Researcher: The binder covers an exposed strand, a hydrophobic helical face and an acidic loop on the Hpt domain protein from Sphingomonas dokdonensis.

The target sequence is: MIVSSPSSDDQAPLPTDAKLSIALGVPSYHSAAGHDAWITGEEDRAELTAFFTRWLPPDLAALERLADAFGRPAVEQLTVSLREELRGALAALSRGDLPDGHKLSGLAGTLGFAAASEAWRDADKACGIDDARRTSRTAIVAITHWLESAGQPTLASGSSLESAG

The starting 70-residue minibinder is: MQVIEISEEEFIKTRAFFKKFLPPEDEKKLKPALAWLEEKMKKVKKDDDFYAFLKVLYNIVKRLLEEEKS

Co-folded model of the target and the binder:
């Protein structure tokens, strides 16, 4: 880990900000690859709803069950760790490196992010890298949402307490 | 096609707001969404990528409200 990593000055755009790449005014189909989301401005109600729903987390019931079983602080640490690993993997892809997809697949699957787990399992060579990017961004967003809205993660101020849940 | 980049935080907050006010069939919530967009756009620099994102959403919601007007 203590490797002087980057020769690096430029090939990596800006992965550290967890930025979301959105295409505006997309011509229909060929732009699915490489972007996290797209919106044309011509959406009807169903399409606008789908735009936001596409980025809803997958079922977070697994995180909730883990939190019930092991305590929320422990699960929060696991989700923060997964998020850091996914961010690092996305940064590696931007540099042209191939991350350890098997490890990422295991971590994501353990926390219930099945789509990311499957995508990283298949991204070992080349097919599926776009799926791994997309599902990793979705997982990062879902983790951040879970940490800020459903529970009392490390940063929210809340005291939103649920009954036994 | 224009490609923008917005932060994860900006997107999550926008989605969380719209999730409260854009459930599938609740048309009465488009007016609050439009008002939120107007207020937010006043606080964001017009040359910022986030402004461009909000502007597209604003145009969509405004058009949808006009389609609802009887």
């Amino acid at each position: 880990m203590i490797v002087s990593s980057p020769s690096s000055d430029d090939q990596a755009p800006l992965p550290t900000d967890a930025k979301l790449s959105i295409a505006l005014g997309v011509p229909s189909y060929h732009s699915a690859a490489g972007h996290d989301a797209w919106i044309t401005g011509e959406e009807d109600r169903a399409e606008l709803t789908a735009f936001f729903t596409r980025w809803l987390p997958p079922d977070l019931a697994a995180l909730e069950r883990l939190a019930d079983a092991f305590g929320r602080p422990a699960v929060e640490q696991l989700t923060v760790s997964l998020r850091e690993e996914l961010r690092g993997a996305l940064a590696a892809l931007s540099r042209g490196d191939l991350p350890d997809g098997h490890k990422l697949s295991g971590l994501a699957g353990t926390l219930g992010f099945a789509a990311a787990s499957e995508a990283w399992r298949d991204a070992d060579k080349a097919c599926g890298i776009d799926d791994a990017r997309r599902t990793s961004r979705t997982a990062i967003v879902a983790i951040t949402h879970w940490l800020e809205s459903a529970g009392q993660p490390t940063l929210a101020s809340g005291s939103s307490l649920e009954s036994a849940g | 096609m224009q490609v923008i980049e917005i932060s994860e935080e900006e997107f999550i907050k926008t989605r969380a707001f719209f999730k409260k006010f854009l459930p599938p069939e609740d048309e009465k919530k488009l007016k609050p969404a439009l008002a939120w967009l107007e207020e937010k756009m006043k606080k964001v620099k017009k040359d910022d990528d986030f402004y461009a994102f909000l502007k597209v959403l604003y145009n969509i919601v405004k058009r949808l409200l006009e389609e609802e007007k009887s």

How do they fit together?

Modeller: Nothing here has been made or tested, so all structures and binding effects are predictions. The binder's strand pairs with the target's around Leu20, Ile22 and Leu24. Its first helix covers target Phe51, Phe52 and Trp55, and its third reaches the loop around target Glu43.

Researcher: With that as the working design, does M1F/V3Q/E8L/L57Y damage the interface?

Modeller: No, binding likely holds, and the working design stays. On the binder's first helix, Leu8 trades glutamate's salt bridge to target Arg87 for nonpolar contact with target Trp55 and Arg137. Binder Phe1 and Tyr57 touch more of the target, but binder Arg15 loses a hydrogen bond, so gains and losses may cancel.

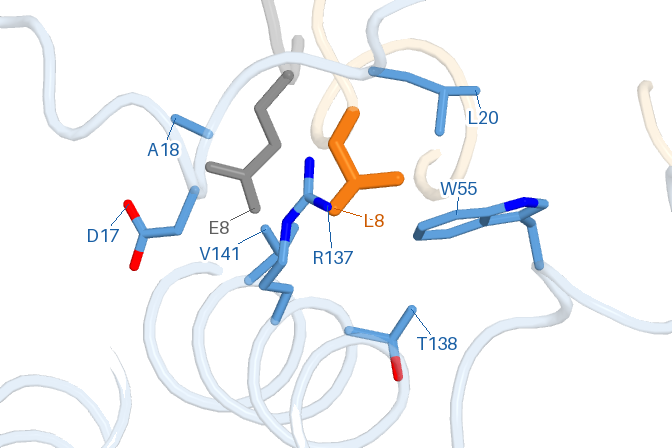
E8L near target Trp55, Arg137 and Val141, with the old side chain gray, the new one orange and target residues blue. Each close-up shows one of several predicted models, with close polar atoms joined by dashes; the text counts only contacts that most of the models share.

Researcher: Would you expect Q2T/V3S/L57V/I60Y to help the binder engage?

Modeller: No, it should hinder engagement severely, and the variant has no reliable placement. Binder Leu57 normally touches target Phe52, and binder Ile60 lies against target Ile39 and Leu48. Shrinking one and enlarging the other could spoil that fit, though the strand changes too.

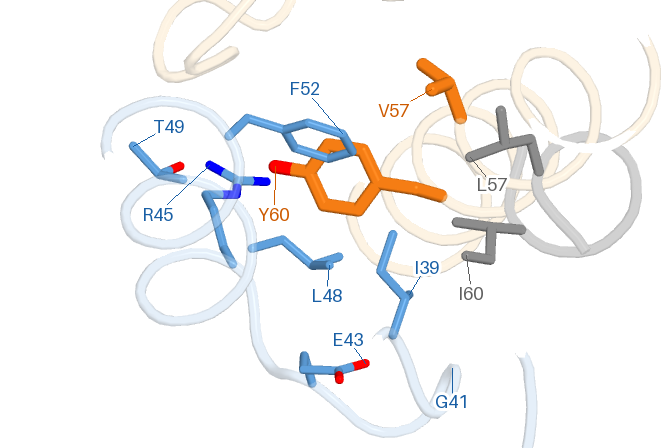
I60Y and L57V with target Ile39, Leu48 and Phe52.

Researcher: Tell me whether M1D/E5D/F11Y/E27D affects binding.

Modeller: It doesn't appear to in the prediction, so nothing carries forward. Binder Tyr11 keeps phenylalanine's contacts with target Leu20, Phe51 and Trp55, and binder Asp27 preserves the salt bridge to target Arg45.

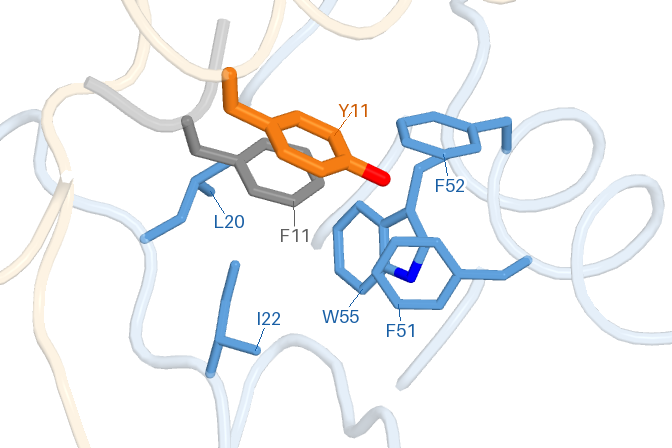
F11Y among target Leu20, Phe51 and Trp55.

Researcher: Would you keep the F18W/K19T/F53R/L57I variant or drop it?

Modeller: Drop it; predicted binding suffers badly, and no dependable pose emerges. Binder Phe53, on the third helix, ordinarily meets target Ile22 and Phe51. Arginine would bring charge into that greasy patch, a plausible but unisolated cause.

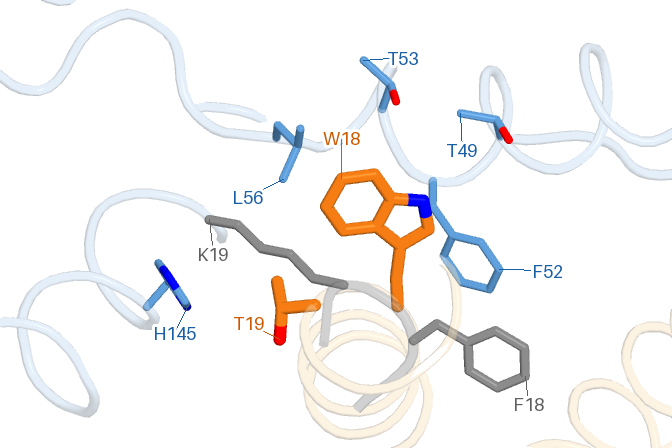
F18W and K19T, laid onto the earlier design's pose, near target Phe52 and Leu56.

Researcher: Is I4V/R15A harmful or helpful?

Modeller: Very helpful, by the prediction, and it becomes the working design. Binder Val4 keeps the strand pairing and its contacts with target Ile22 and Leu24. Binder Ala15 gives up arginine's hydrogen bond to the backbone of target Trp55 but still touches that residue and Phe52. Binder Glu8 gains a salt bridge to target Arg137. A smaller side chain may let the helix settle better, although the edits aren't separated.

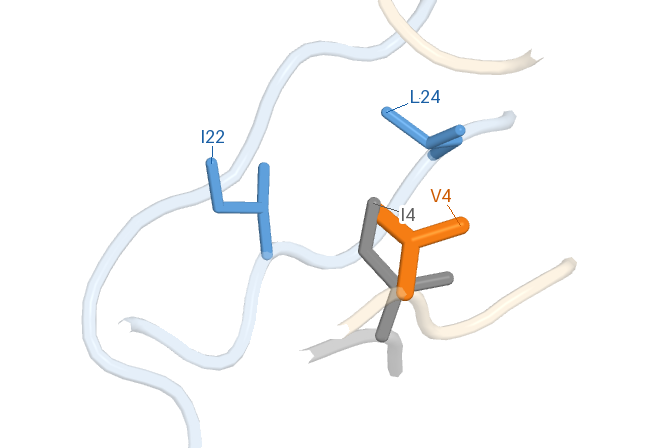
I4V beside target Ile22 and Leu24.

Researcher: What does I6L/F11M do to affinity?

Modeller: It lowers the predicted affinity, so we discard it. Binder Leu6 still pairs with target Leu20, and binder Met11 reaches the same residues as phenylalanine, leaving little explanation in the contacts. Flexible methionine may suit target Phe51 and Trp55 less well than a ring.

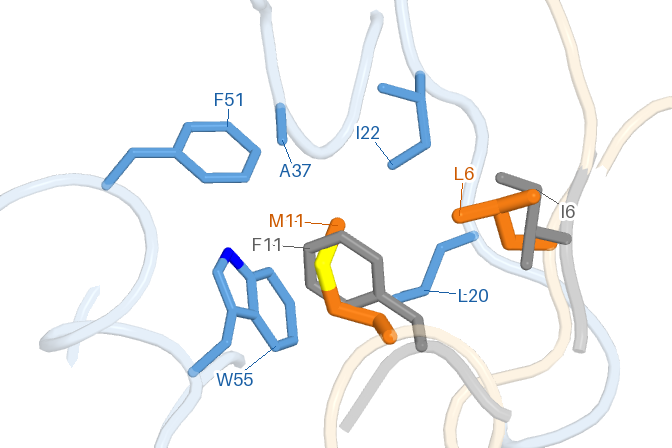
F11M and I6L with target Leu20, Ile22, Phe51 and Trp55.

Researcher: Can you tell me whether F18Y/A52V damages the interface?

Modeller: No, binding likely holds, and the working design stands. Binder Tyr18 retains target Phe52 and adds Leu48, while binder position 52 only grazes target Leu24 with either side chain.

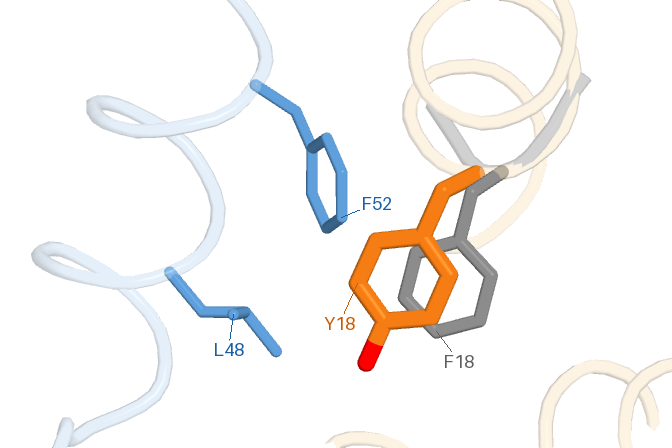
F18Y against target Leu48 and Phe52.

Researcher: Would you expect M1L/V3M/A15Y/R63K to help engagement?

Modeller: No, it should hinder it. Binder Tyr15 puts bulk back on the first helix, reaching target Thr53 and Leu56 but leaving Trp55. Binder Lys63 replaces arginine's hydrogen bonds to the target's loop backbone with a salt bridge to target Glu42. Either could cost more than the strand edits supply.

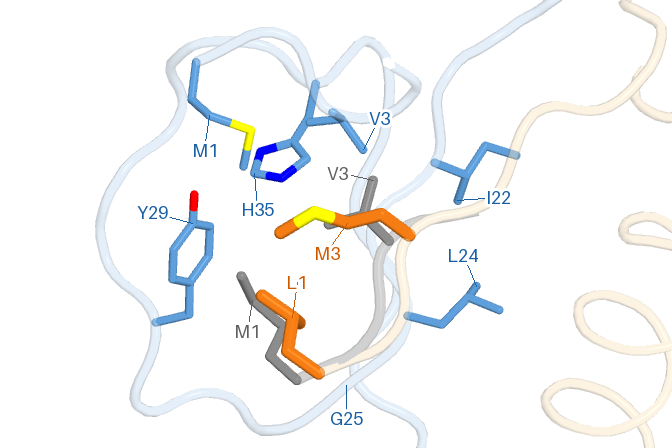
M1L and V3M near target Gly25 and His35.

Researcher: Tell me whether E8R/L22K/V56N/I60M affects binding.

Modeller: It seems to: predicted binding weakens. Binder Arg8 loses the salt bridge to target Arg137, whose charge it now shares. Binder Lys22 leaves target Phe52, and binder Asn56 sets a polar amide against target Leu24. Each is a reasonable suspect.

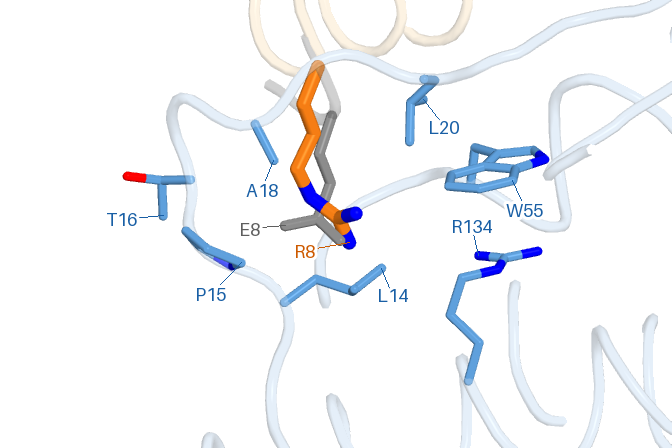
E8R near target Leu14, Ala18 and Leu20.

Researcher: Would you keep or drop M1S/E5Q/I6L/I60N?

Modeller: Keep it; predicted binding improves, making it the working design. Binder Asn60 leaves target Ile39 and Leu48 and hydrogen-bonds to target Glu43, which plausibly suits this polar loop. On the strand, binder Gln5 meets target Ser21 and binder Leu6 maintains the pairing, while binder Ser1 touches target Gly25. The credit belongs to the group.

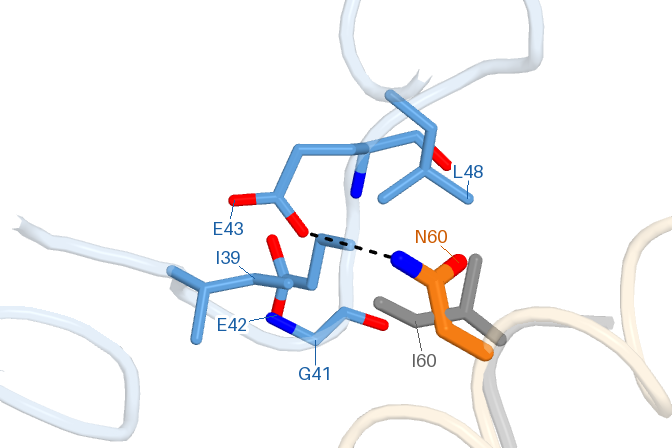
I60N beside target Gly41, Glu42 and Glu43.

Researcher: Is E8Q/E9S/A15L/N60K harmful or helpful?

Modeller: Harmful, according to the prediction. Binder Gln8 reduces the salt bridge with target Arg137 to a hydrogen bond, binder Leu15 adds bulk by target Trp55, and binder Lys60 bonds to the loop backbone instead of target Glu43. Binder Ser9 removes a charge near target Glu148 and bonds to target Asp17, apparently without compensating.

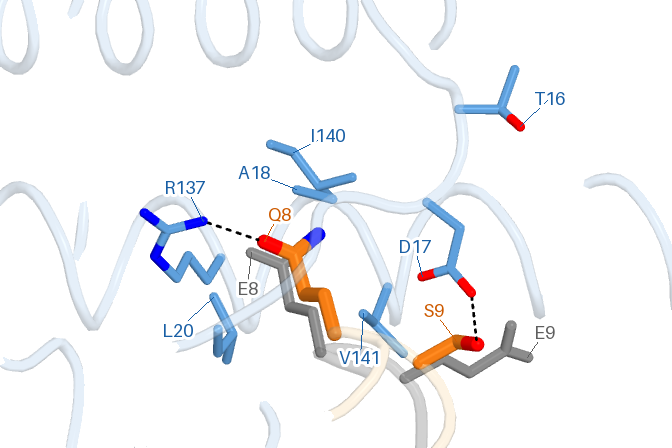
E8Q and E9S near target Asp17, Ala18 and Arg137.

Researcher: What does Q5M/F11Y/A15D/P24R do to affinity?

Modeller: It sharply lowers the computed affinity, and the binder shifts. Binder Asp15 brings charge to target Phe52 and loses Trp55, while binder Arg24 lacks proline's backbone hydrogen bond to target Arg45. Binder Tyr11 leaves target Ile22 and Phe51, perhaps because of the shift, since tyrosine was tolerated earlier.

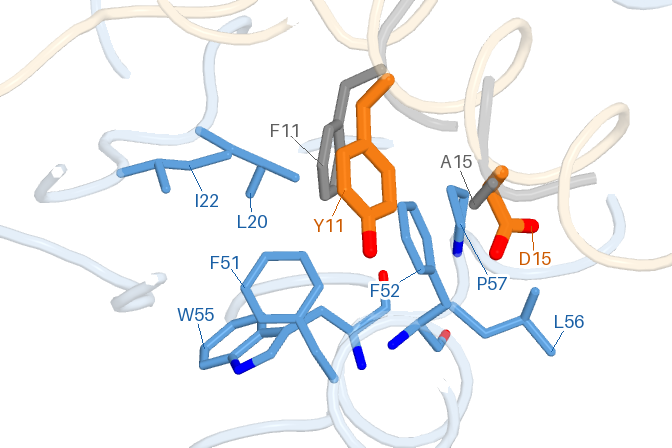
F11Y and A15D near target Phe52, Trp55 and Pro57, with the old binder laid onto the new pose.

Researcher: Does E8Y/L22V damage the interface?

Modeller: No, binding likely holds, and the working design is unchanged. Binder Tyr8 abandons target Ala18 and Arg137 for Pro57, Val141 and His145, suggesting that the salt bridge is replaceable. Binder Val22 loses target Leu48 but keeps its backbone bond to target Thr49.

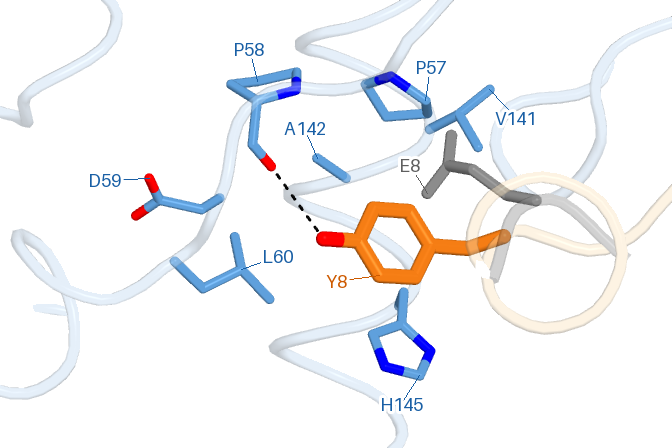
E8Y near target Pro57, Val141 and His145, with the old binder laid onto the new pose.

Researcher: Would you expect L6M/E8K to help engagement?

Modeller: No, it should hinder it. Binder Met6 preserves the strand contacts, but binder Lys8 loses target Arg137 and Val141, and binder Ile12 loses target Trp55, Arg137 and Thr138. Repulsion from that arginine may loosen this end of the helix.

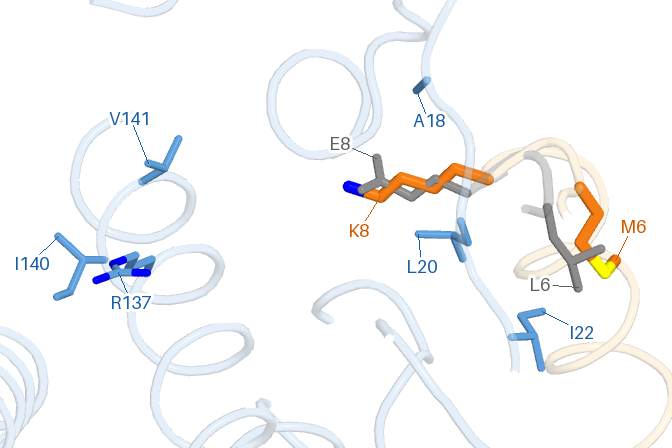
E8K and L6M with target Leu20, Ile22 and Arg137.

Researcher: Tell me whether S1Y/V4K/I12F/E27D affects binding.

Modeller: It seems to: modelled binding weakens. Binder Lys4 keeps its backbone pairing but loses side-chain contact with target Ile22, and binder Phe12 no longer touches target Pro57 or Arg137. Wider contact from binder Tyr1 and a salt bridge from binder Asp27 to target Arg45 apparently fall short.

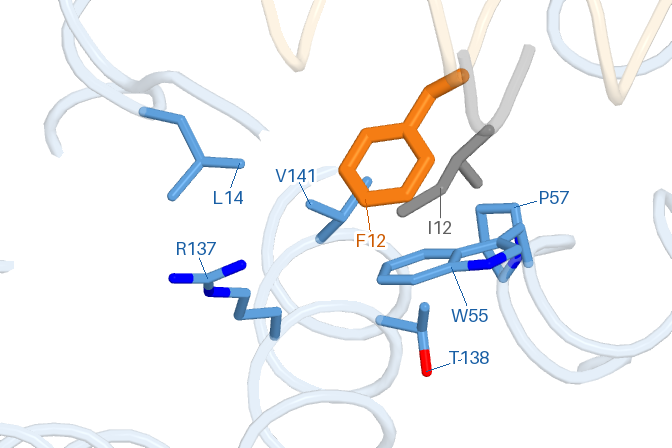
I12F among target Trp55, Pro57, Thr138 and Val141.

Researcher: Would you keep or drop S7N/I12L?

Modeller: Drop it; predicted binding suffers. Binder Asn7 gains a hydrogen bond to the backbone of target Thr16, but binder Leu12 loses target Pro57 and Arg137. Leucine is isoleucine's isomer, so shape may matter here as well as hydrophobicity.

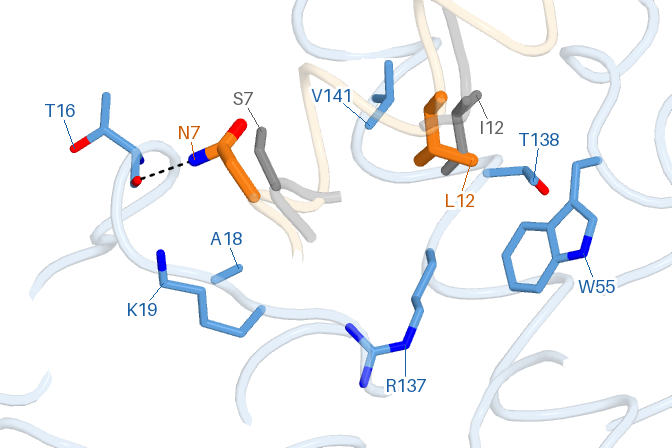
I12L and S7N near target Thr16, Trp55 and Val141.

Researcher: Is F11S/I12S/E27Q/N60R harmful or helpful?

Modeller: Very harmful, in the model. The serines at binder positions 11 and 12 scarcely reach the target, probably leaving the hydrophobic patch around target Trp55 unfilled. Binder Glu8 also loses its salt bridge, although binder Arg60 still bonds to the acidic loop.

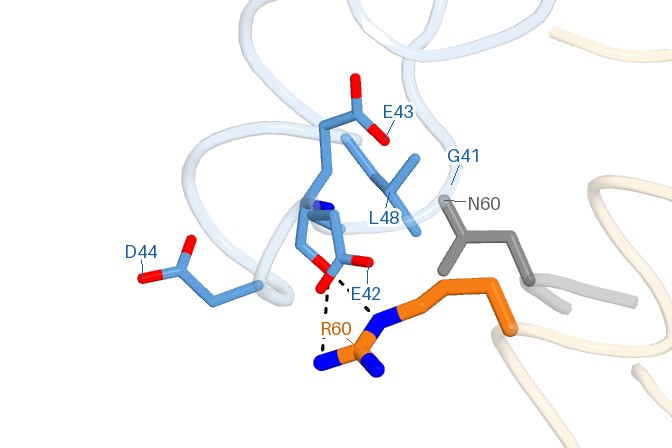
N60R beside target Gly41, Glu42 and Glu43.

Researcher: What does Q2R/I12K/V56A/L57I do to affinity?

Modeller: It lowers the expected affinity. Of isoleucine's partners, binder Lys12 retains only target Trp55, and binder Glu8 loses its salt bridge to target Arg137. Positive charge probably suits this pocket poorly, though binder Arg2 also loses side-chain contact with target Leu24 and binder Ile57 leaves target Leu48.

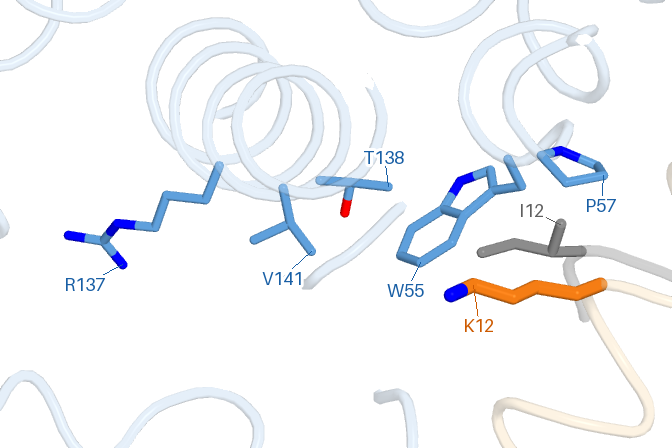
I12K near target Trp55, Arg137 and Val141.

Researcher: Which design comes out best overall?

Modeller: The one carrying M1S/I4V/E5Q/I6L/R15A/I60N, which is predicted to bind far better than the start, with a confidently modelled interface.

Its sequence is: SQVVQLSEEEFIKTAAFFKKFLPPEDEKKLKPALAWLEEKMKKVKKDDDFYAFLKVLYNNVKRLLEEEKS

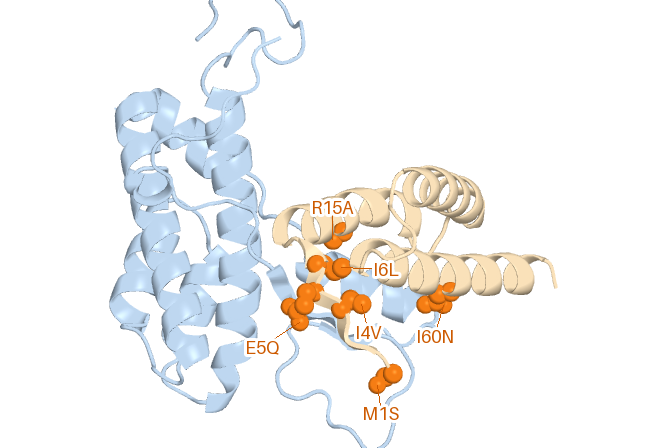
The final complex, with the target pale blue, the binder pale orange and side chains that differ from the start as orange spheres.

Researcher: What does this target want from a binder?

Modeller: Edits came in groups, so preferences at single positions are inferences. The predictions favor a strand paired with target Leu20, Ile22 and Leu24, with aliphatic side chains at binder positions 4 and 6. On the binder's first helix, they favor an aromatic ring at 11, isoleucine at 12 and a small alanine at 15, together covering the surface around target Trp55. Binder position 8 takes glutamate to pair with target Arg137, though leucine and tyrosine appear tolerable.

On the binder's third helix, they favor hydrophobic Phe53, Val56 and Leu57, followed by Asn60 and Arg63 hydrogen-bonding to the target's acidic loop. They argue against positive charge at binder position 8, replacing binder Ile12, bulk or charge at binder position 15, and polar side chains facing the target's hydrophobic patch.